# Nanobody variants against the phycobilisome degradation protein NblA

Target, NblA from Cyanobacteriota: MILIRDLVQKVLQAGYLSLEAEEQLRNLLQTKYDSEDLNAFMNLQQAAMSGFVKQQSREIRVKSQ

Starting binder, a 121-residue nanobody: QVQLVESGGGLVQPGGSLRLSCAASGFTGGINWINWVRQPPGKGLEWVSGIELNFELKTYADSVEGRFTIIRDNDKKMVYLQMTSLKTEDTAVYYCARYLPWLLADDFDHEGQGTQVTVSS

Folding the sequences together gives this model.
């Protein structure tokens, strides 16, 4: 099972959050996670809010409008 | 069934302050996030703030950062949204909701009737 911190590192390096990675994060956040994993997740969220990371699911919602 | 009840809204002048309350049970359901969302007149729902309940990590929309503070009171099973420096654009019905954090939420739903905040001179 991949850790949240590892998945976050891969996404930050790619600058892109795929549908598959987003679903993995949803599942991992429903498990017991520690503060390091939570902080990593929060860093990813901030990067996506600022546009540093592009999010596939949000791009799809915009195009299907 | 988890039910979240919002209260504390009202009419306030620009620059004023208001504290909204969300009565939240100890229900965890595997997801430990509470969010405040708002619906301005004639518009869709807009995410405002969220808190992760295990570590009390807090997030804010850019439009409210520095002005709003999300607060948890475990003794009373409450989550608050402390609002200061209110602007007319903060006028909305405010809801609290148990959701995944902003990054992972496709849509925002709400279960309560919300609480009206009106900022008008």
């Amino acid at each position: 099972m991949i850790l949240i911190r590892d998945l976050v590192q891969k996404v930050l390096q790619a600058g892109y959050l795929s549908l598959e990675a987003e679903e993995q994060l949803r599942n991992l956040l429903q498990t017991k996670y520690d503060s390091e994993d939570l902080n990593a997740f929060m860093n990813l969220q901030q990067a996506a809010m600022s546009g540093f990371v592009k999010q596939q699911s949000r791009e799809i919602r915009v195009k299907s409008q | 069934q988890v039910q979240l009840v919002e209260s504390g809204g009202g009419l306030v002048q620009p620059g004023g302050s208001l504290r909204l309350s969300c009565a939240a049970s100890g229900f965890t359901g595997g997801i430990n996030w509470i969010n405040w969302v708002r619906q301005p007149p004639g518009k869709g729902l807009e995410w405002v703030s969220g808190i992760e309940l295990n570590f009390e990590l807090k997030t804010y929309a850019d439009s409210v950062e520095g002005r709003f503070t999300i607060i948890r009171d475990n003794d009373k099973k409450m989550v608050y949204l402390q609002m200061t420096s209110l602007k007319t654009e903060d006028t909305a019905v405010y809801y609290c909701a148990r959701y995944l954090p902003w990054l992972l939420a496709d849509d925002f739903d709400h279960e309560g009737q919300g609480t009206q905040v009106t900022v008008s001179s």

The site on NblA is mostly helical. It offers hydrophobic side chains such as Leu25, Leu29, Leu38, Phe41, Met42 and Met49, alongside Tyr33 in a loop, polar Gln45, and charged Glu22, Arg26, Arg58 and Arg61. The nanobody meets it mainly with Trp33, the CDR2 region and CDR3. Numbering runs sequentially along each chain and follows no antibody scheme.

Every structure and every effect on binding here comes from computation, not experiment. Each variant is built on and compared with the baseline, the best design up to that point.

## CDR3 and the contact with the target's Tyr33

What does L103I do to predicted affinity for the target?

It reduces it. In CDR3, Leu103 rests against the target's Leu17, Phe41, Leu44 and Gln45, and its backbone hydrogen-bonds to Gln45 and Gln55. The isoleucine variant cannot be placed reliably on the target. Both side chains are hydrophobic and equal in size, so shape probably matters here.

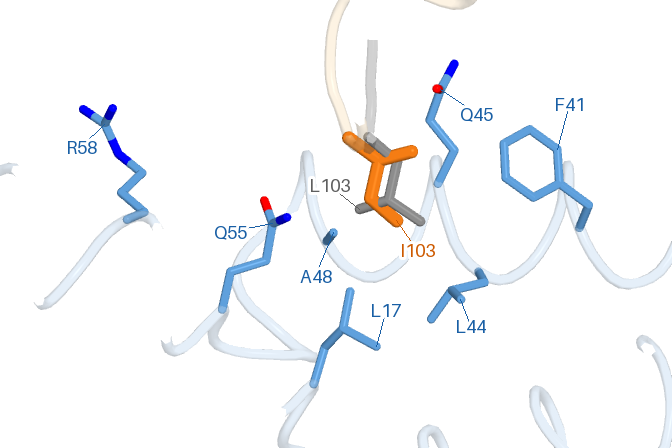
L103I, with the old side chain in gray, the new one in orange, and target residues including Leu17, Phe41, Leu44 and Gln45 in blue. Here and below, any dashes link polar atoms that lie close in one sampled model; the discussion ignores those that don't recur across predictions.

What is the modelled effect of I31Y and E52M together on binding?

Negative. The binder's Ile31 only grazes target Gln30, whereas its Glu52 hydrogen-bonds to target Tyr33 and lies against that ring and Leu38. The variant's binding geometry is uncertain. Methionine is unlikely to preserve the hydrogen bond, but either mutation could be responsible.

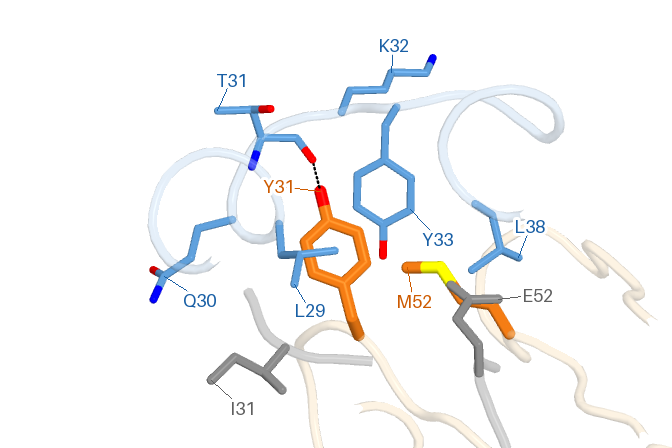
E52M and I31Y beside the target's Leu29 to Tyr33 stretch and Leu38.

Is predicted binding impaired by E52L?

Yes, severely. No trustworthy bound arrangement emerges. Leucine could in principle cover the target's Tyr33 and Leu38, but its side chain cannot accept a hydrogen bond, which suggests that hydrophobic contact alone is insufficient here.

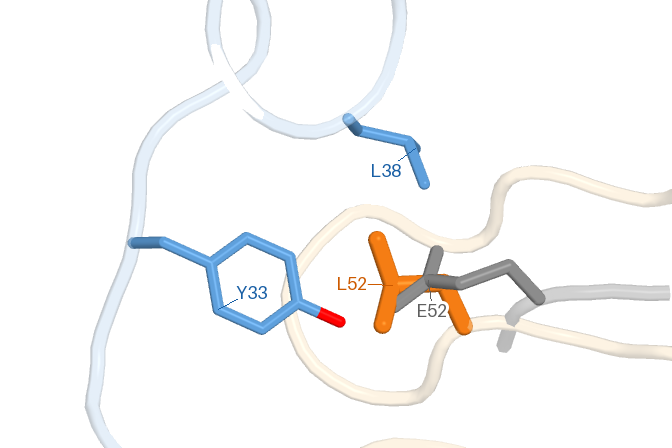
E52L next to the target's Tyr33 and Leu38.

## Along the target's helices

Do I31K and L57V together tend to improve or spoil modelled binding?

They improve it, and both enter the baseline. Val57 touches the target's Leu38 and Met42, as the binder's leucine does, so the smaller side chain still reaches this hydrophobic patch. Lys31 has no stable partner, where isoleucine brushes target Gln30. These contacts do not explain the gain, and neither mutation can be credited alone.

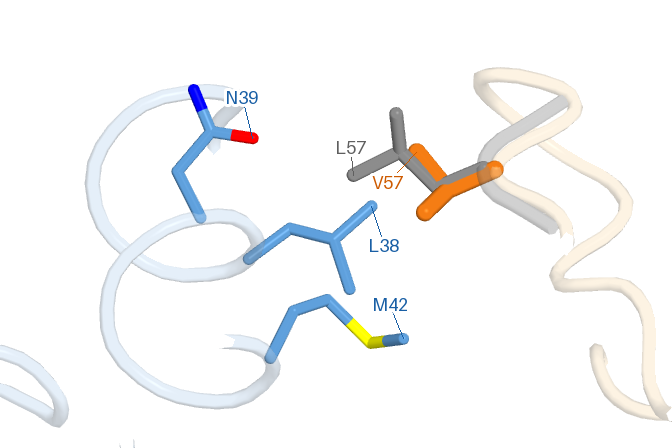
L57V with the target's Leu38, Asn39 and Met42.

What does L104F do to computed affinity?

It lowers it. The binder's Leu104 lies among target Glu22, Leu25, Arg26, Leu29 and Phe41, with a backbone hydrogen bond to Arg26. Phenylalanine keeps those neighbours but loses the bond, and the adjacent Leu103 trades target Leu44 for Gln55. In this version of CDR3, the ring may fit only at some cost to the rest of the loop.

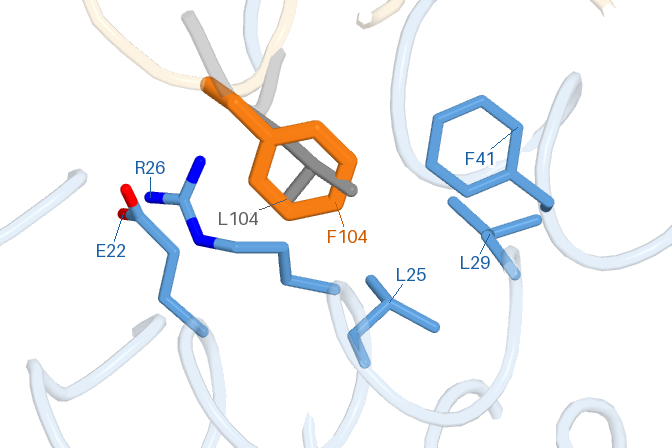
L104F among the target's Glu22, Leu25, Arg26, Leu29 and Phe41.

What is the predicted effect of P101G on binding?

Positive, so Gly101 joins the baseline. The binder's Pro101 sits against target Leu29 and Phe41, while glycine only skims Gln45. The gains appear elsewhere in the binder: Trp33 hydrogen-bonds to target Tyr33, Leu100 reaches target Leu29 as Leu104 leaves it, and Asp107 forms a salt bridge with target Arg61. Replacing rigid proline with flexible glycine plausibly lets CDR3 settle differently.

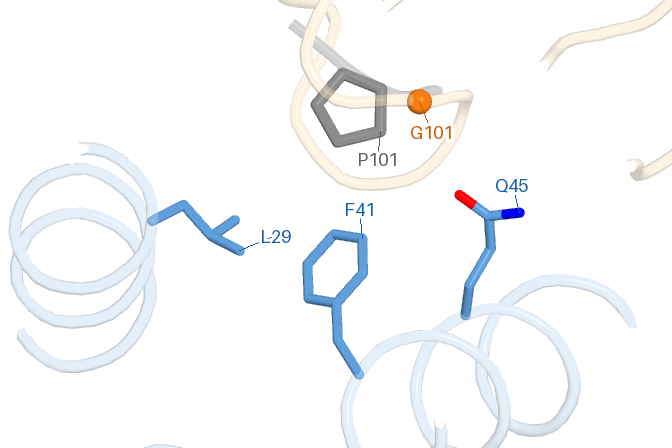
P101G near the target's Leu29, Phe41 and Gln45.

## Around the target's Gln45

Is modelled binding impaired by F55K combined with W102Y?

Yes, greatly. The binder's Phe55 covers target Tyr33, Asp34, Ser35 and Leu38. Its Trp102 lies over target Gln45, Ala48, Met49 and Arg58, with backbone hydrogen bonds to Gln45 and Arg58. With both replaced, the complex has no dependable geometry. Loss of aromatic surface is a possible cause, though the mutations cannot be separated.

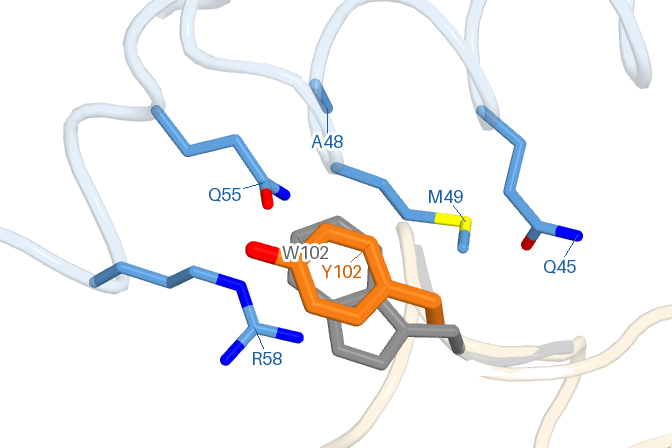
W102Y with the target's Gln45, Ala48, Met49 and Arg58.

Is W102P expected to improve or spoil binding?

To spoil it, by a wide margin. Proline still touches the target's Gln45 and Met49 and keeps the backbone bond to Arg58, but it no longer packs against Ala48 or Arg58. The bond to Gln45 also goes, consistent with proline's lack of a backbone NH. A new contact between binder Leu103 and target Gln55 evidently does not compensate.

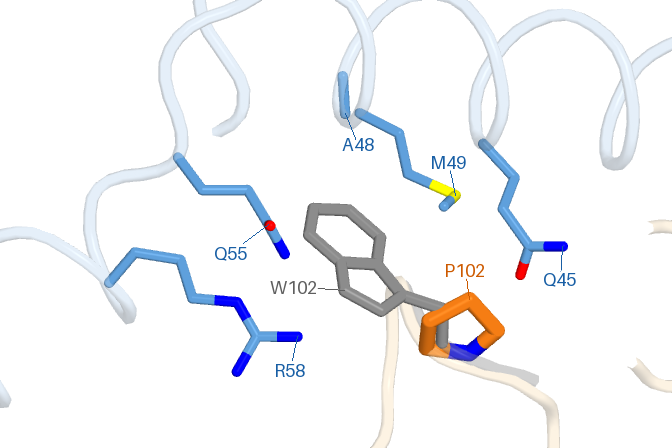
W102P beside the target's Gln45, Ala48, Met49, Gln55 and Arg58.

What happens to predicted affinity with L103W?

It falls sharply. Tryptophan keeps the target's Phe41, Leu44 and Gln45, adds packing against Ala48 and Gln55, and hydrogen-bonds to Gln45. However, it gives up target Leu17 and leucine's backbone bonds, and binder Trp102 loses its own backbone bond to Gln45. The bulky ring probably pushes the loop's main chain out of position.

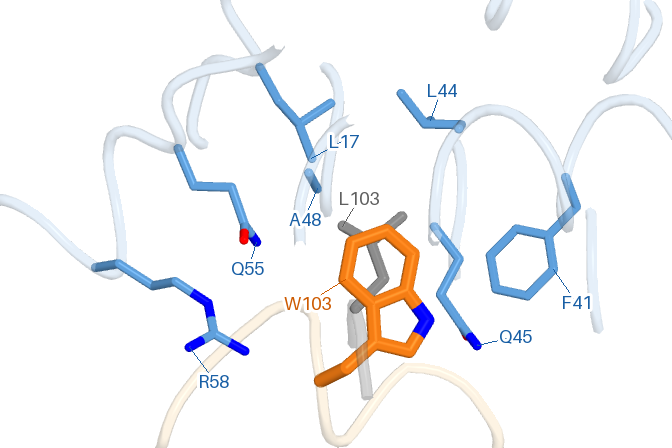
L103W among the target's Leu17, Phe41, Leu44, Gln45, Ala48 and Gln55.

## CDR2 and the target's Tyr33 loop

How does E52Q affect computed binding?

Negatively, and by a lot. The variant has no credible placement on the target. Glutamine is nearly the same shape as glutamate and can still form hydrogen bonds, so the contact with target Tyr33 may depend on the charged carboxylate, a stronger acceptor.

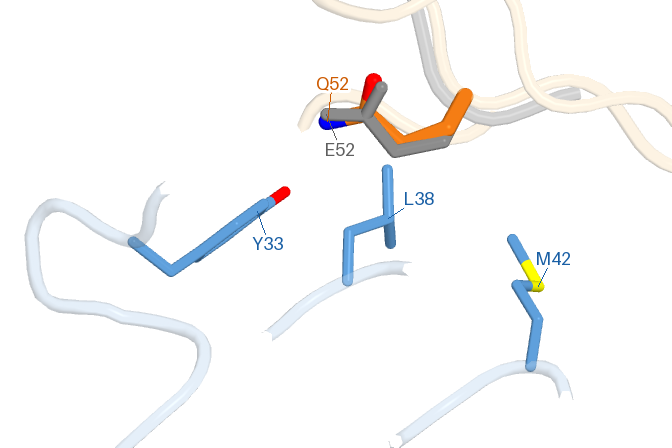
E52Q, overlaid on the baseline's pose, with the target's Tyr33, Leu38 and Met42.

Does F55Y impair predicted binding?

No, it is roughly preserved. Tyrosine retains the ring's contacts with the target's Tyr33, Asp34, Ser35 and Leu38, and adds hydrogen bonds to the backbone of Tyr33 and Ser35. These may only repay the cost of taking the hydroxyl out of water. The baseline keeps Phe55.

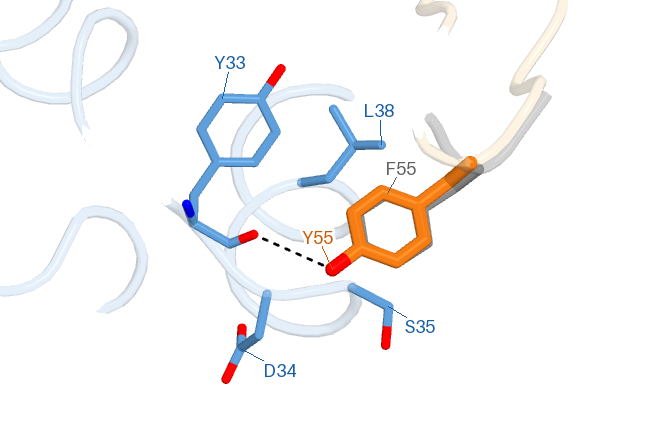
F55Y against the target's Tyr33, Asp34, Ser35 and Leu38.

On the present baseline, does E52L tend to improve or spoil modelled binding?

It spoils it badly, as on the starting design. Leucine removes the group that hydrogen-bonds to target Tyr33, and the bound position again becomes uncertain. The mutations adopted in between do not seem to ease the dependence on Glu52.

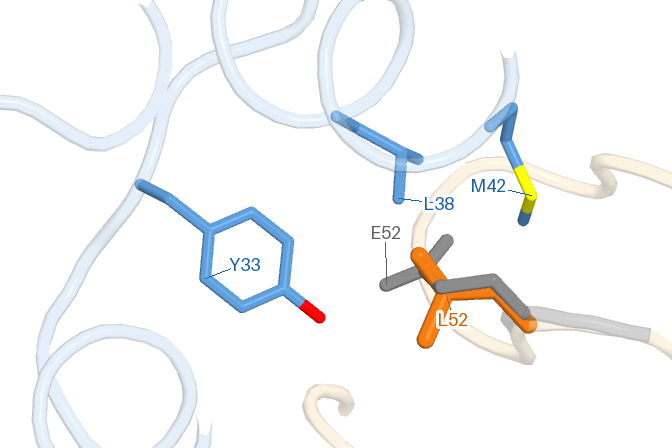
E52L, superimposed on the baseline's pose, near the target's Tyr33, Leu38 and Met42.

What does F55V do to expected affinity?

It reduces it steeply, leaving no reliable model of the complex. Valine is hydrophobic but short and branched, and probably cannot span the target's surface from Tyr33 to Leu38 as the flat ring of phenylalanine or tyrosine does.

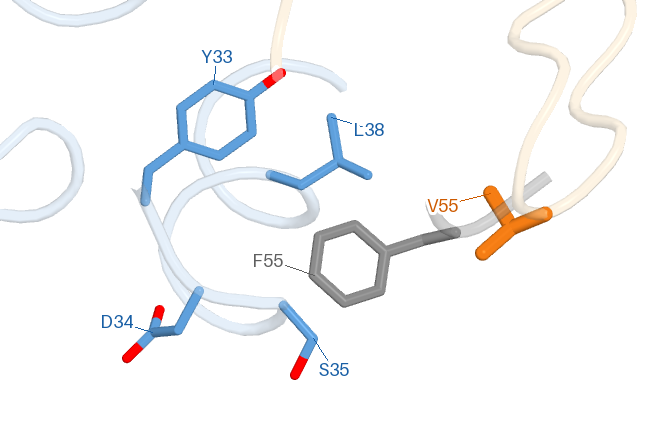
F55V with the target's Tyr33, Asp34, Ser35 and Leu38.

## The patch around the target's Arg26

What is the computed effect on binding of pairing F55W with L104Y?

Strongly negative. In the baseline, Phe55 covers the target's Tyr33 loop, and Leu104 meets target Glu22, Leu25, Arg26 and Phe41. The variant cannot be positioned with confidence. Tryptophan may be too large, or tyrosine's hydroxyl poorly accommodated, but the pair does not reveal which mutation does the damage.

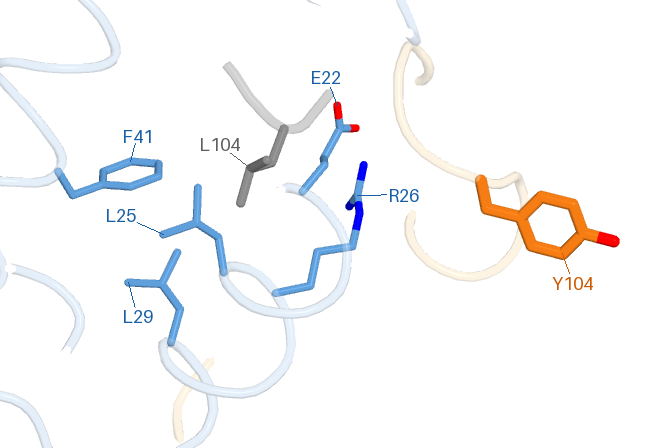
L104Y, laid over the baseline's pose, among the target's Glu22, Leu25, Arg26, Leu29 and Phe41.

Is binding predicted to suffer with L104K?

Yes, heavily. Lysine only brushes the target's Glu22 and Arg26, losing leucine's packing and backbone bond. Nearby, binder Trp102 loses its bond to target Gln45 and its packing against Arg58, and binder Leu103 leaves target Leu17. New contacts, from binder Asn32 to the backbone of target Leu29 and Thr31 and from Trp102 to target Phe41, do not offset this. A charge seems ill suited to the hydrophobic part of this patch.

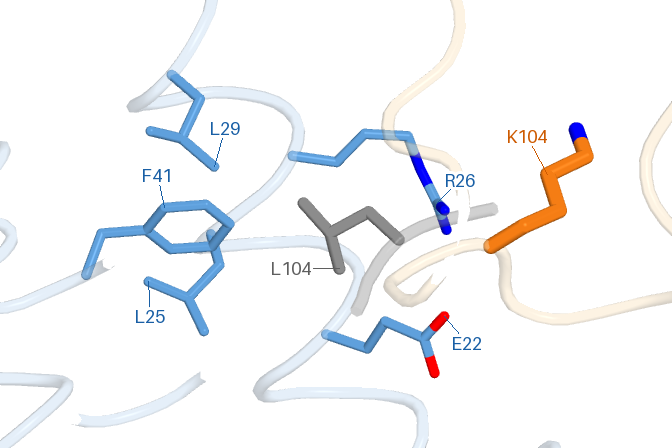
L104K beside the target's Glu22, Leu25, Arg26, Leu29 and Phe41.

With Gly101 in place, does L104F tend to improve or spoil predicted binding?

It improves it, and Phe104 is carried forward. The ring keeps leucine's packing partners and adds target Leu29, though the backbone bond to Arg26 is lost. Binder Leu103 gains target Gln55, this time without giving up Leu44, and binder Asp107 moves its salt bridge from target Arg61 to Arg26. Only P101G distinguishes this variant from the earlier L104F, so the more flexible loop probably makes room for the ring.

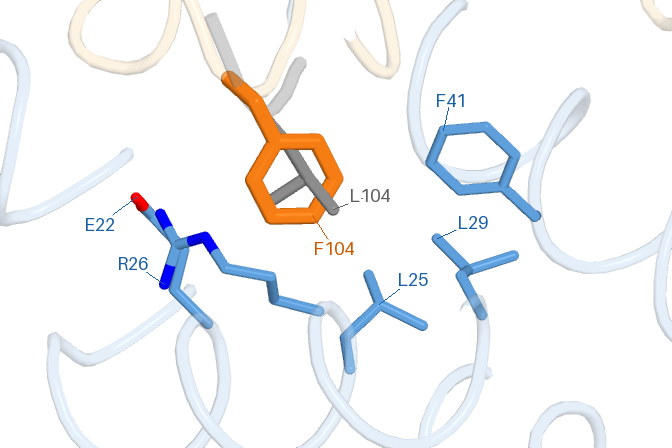
L104F with the target's Glu22, Leu25, Arg26, Leu29 and Phe41.

## From the target's Tyr33 to Met49

What does W33F do to modelled affinity?

It leaves it about the same, and the baseline retains Trp33. Phenylalanine keeps the target's Leu38 and Phe41, and leans on target Tyr33 instead of hydrogen-bonding to it. Both this position and binder Thr59 lose touch with target Met42. Aromatic packing seems to supply most of what is needed.

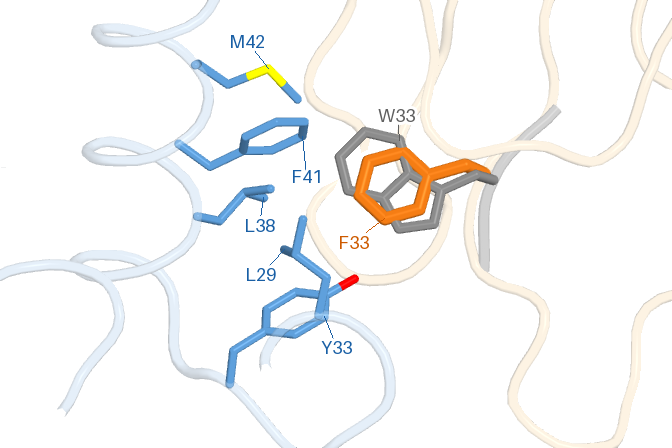
W33F near the target's Tyr33, Leu38, Phe41 and Met42.

Briefly, what is the predicted effect of E52T on binding?

Very negative. No convincing bound structure results. Threonine is polar, but it is uncharged and probably too short to reach target Tyr33. That fits the other substitutions here, none of which offers both glutamate's reach and its charge.

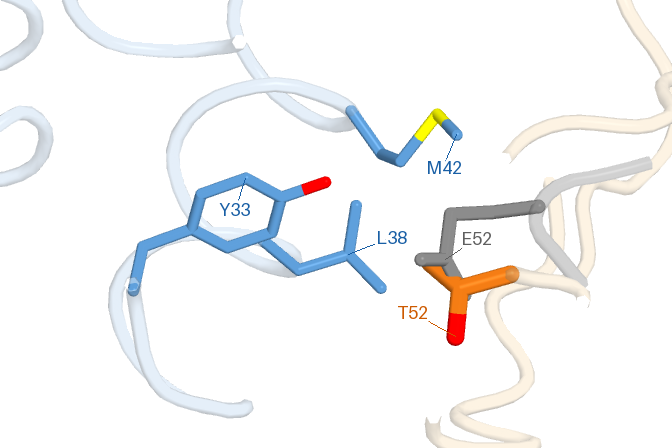
E52T with the target's Tyr33, Leu38 and Met42.

Is computed binding impaired by W102V?

Yes, it is. Valine touches the target's Gln45 and Met49 but loses Ala48, Arg58 and the backbone hydrogen bonds. Binder Leu103 also loses its packing against target Leu17 and Gln55 and its bond to Gln45, although binder Thr59 gains a bond to Gln45. Tryptophan's broad ring appears to help seat this whole stretch of CDR3.

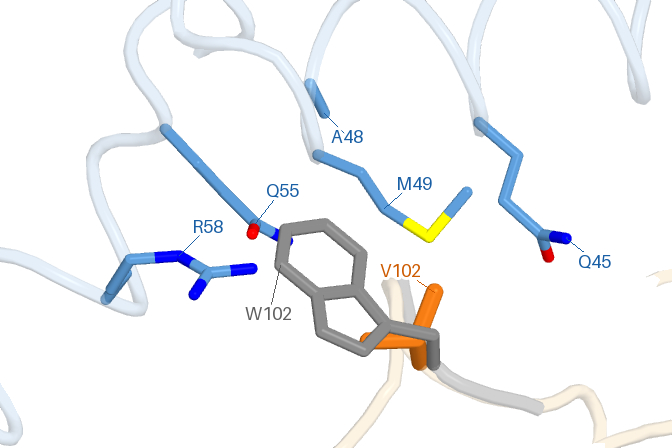
W102V beside the target's Gln45, Ala48, Met49, Gln55 and Arg58.

## The interface as a whole

The best design carries I31K, L57V, P101G and L104F. It is predicted to bind far better than the starting nanobody, and its interface is modelled with confidence.

Its sequence: QVQLVESGGGLVQPGGSLRLSCAASGFTGGKNWINWVRQPPGKGLEWVSGIELNFEVKTYADSVEGRFTIIRDNDKKMVYLQMTSLKTEDTAVYYCARYLGWLFADDFDHEGQGTQVTVSS

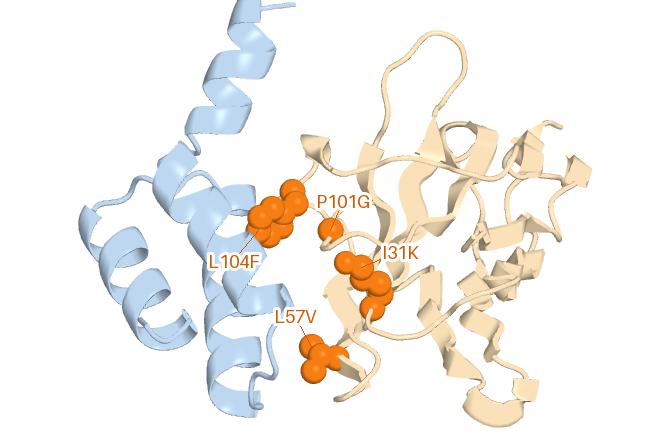
The whole final complex, with the target in pale blue, the binder in pale orange and the side chains that differ from the start as orange spheres.

In CDR3, the predictions favor a hydrophobic run with specific shapes: broad Trp102 over the target's Ala48 and Met49, Leu103 against its Leu17, Phe41 and Leu44, and Phe104 against its Leu25 and Leu29. Backbone hydrogen bonds from binder positions 102 and 103 hold this run to the target, while binder Asp106 and Asp107 pair with target Arg61 and Arg26. Phenylalanine at 104 is preferred to leucine with glycine at 101, but not with proline.

Near the target's Tyr33 and Leu38, they favor glutamate at binder position 52, phenylalanine or tyrosine at 55, and tryptophan or phenylalanine at 33. The binder's Val57 and Thr59 cover target Met42, and its Trp47 covers Met49. Lys31 and Val57 are supported only as a pair.

The predictions weigh against replacing the binder's Glu52, even with glutamine, and against small side chains at 55 or 102, isoleucine or tryptophan at 103, and lysine at 104.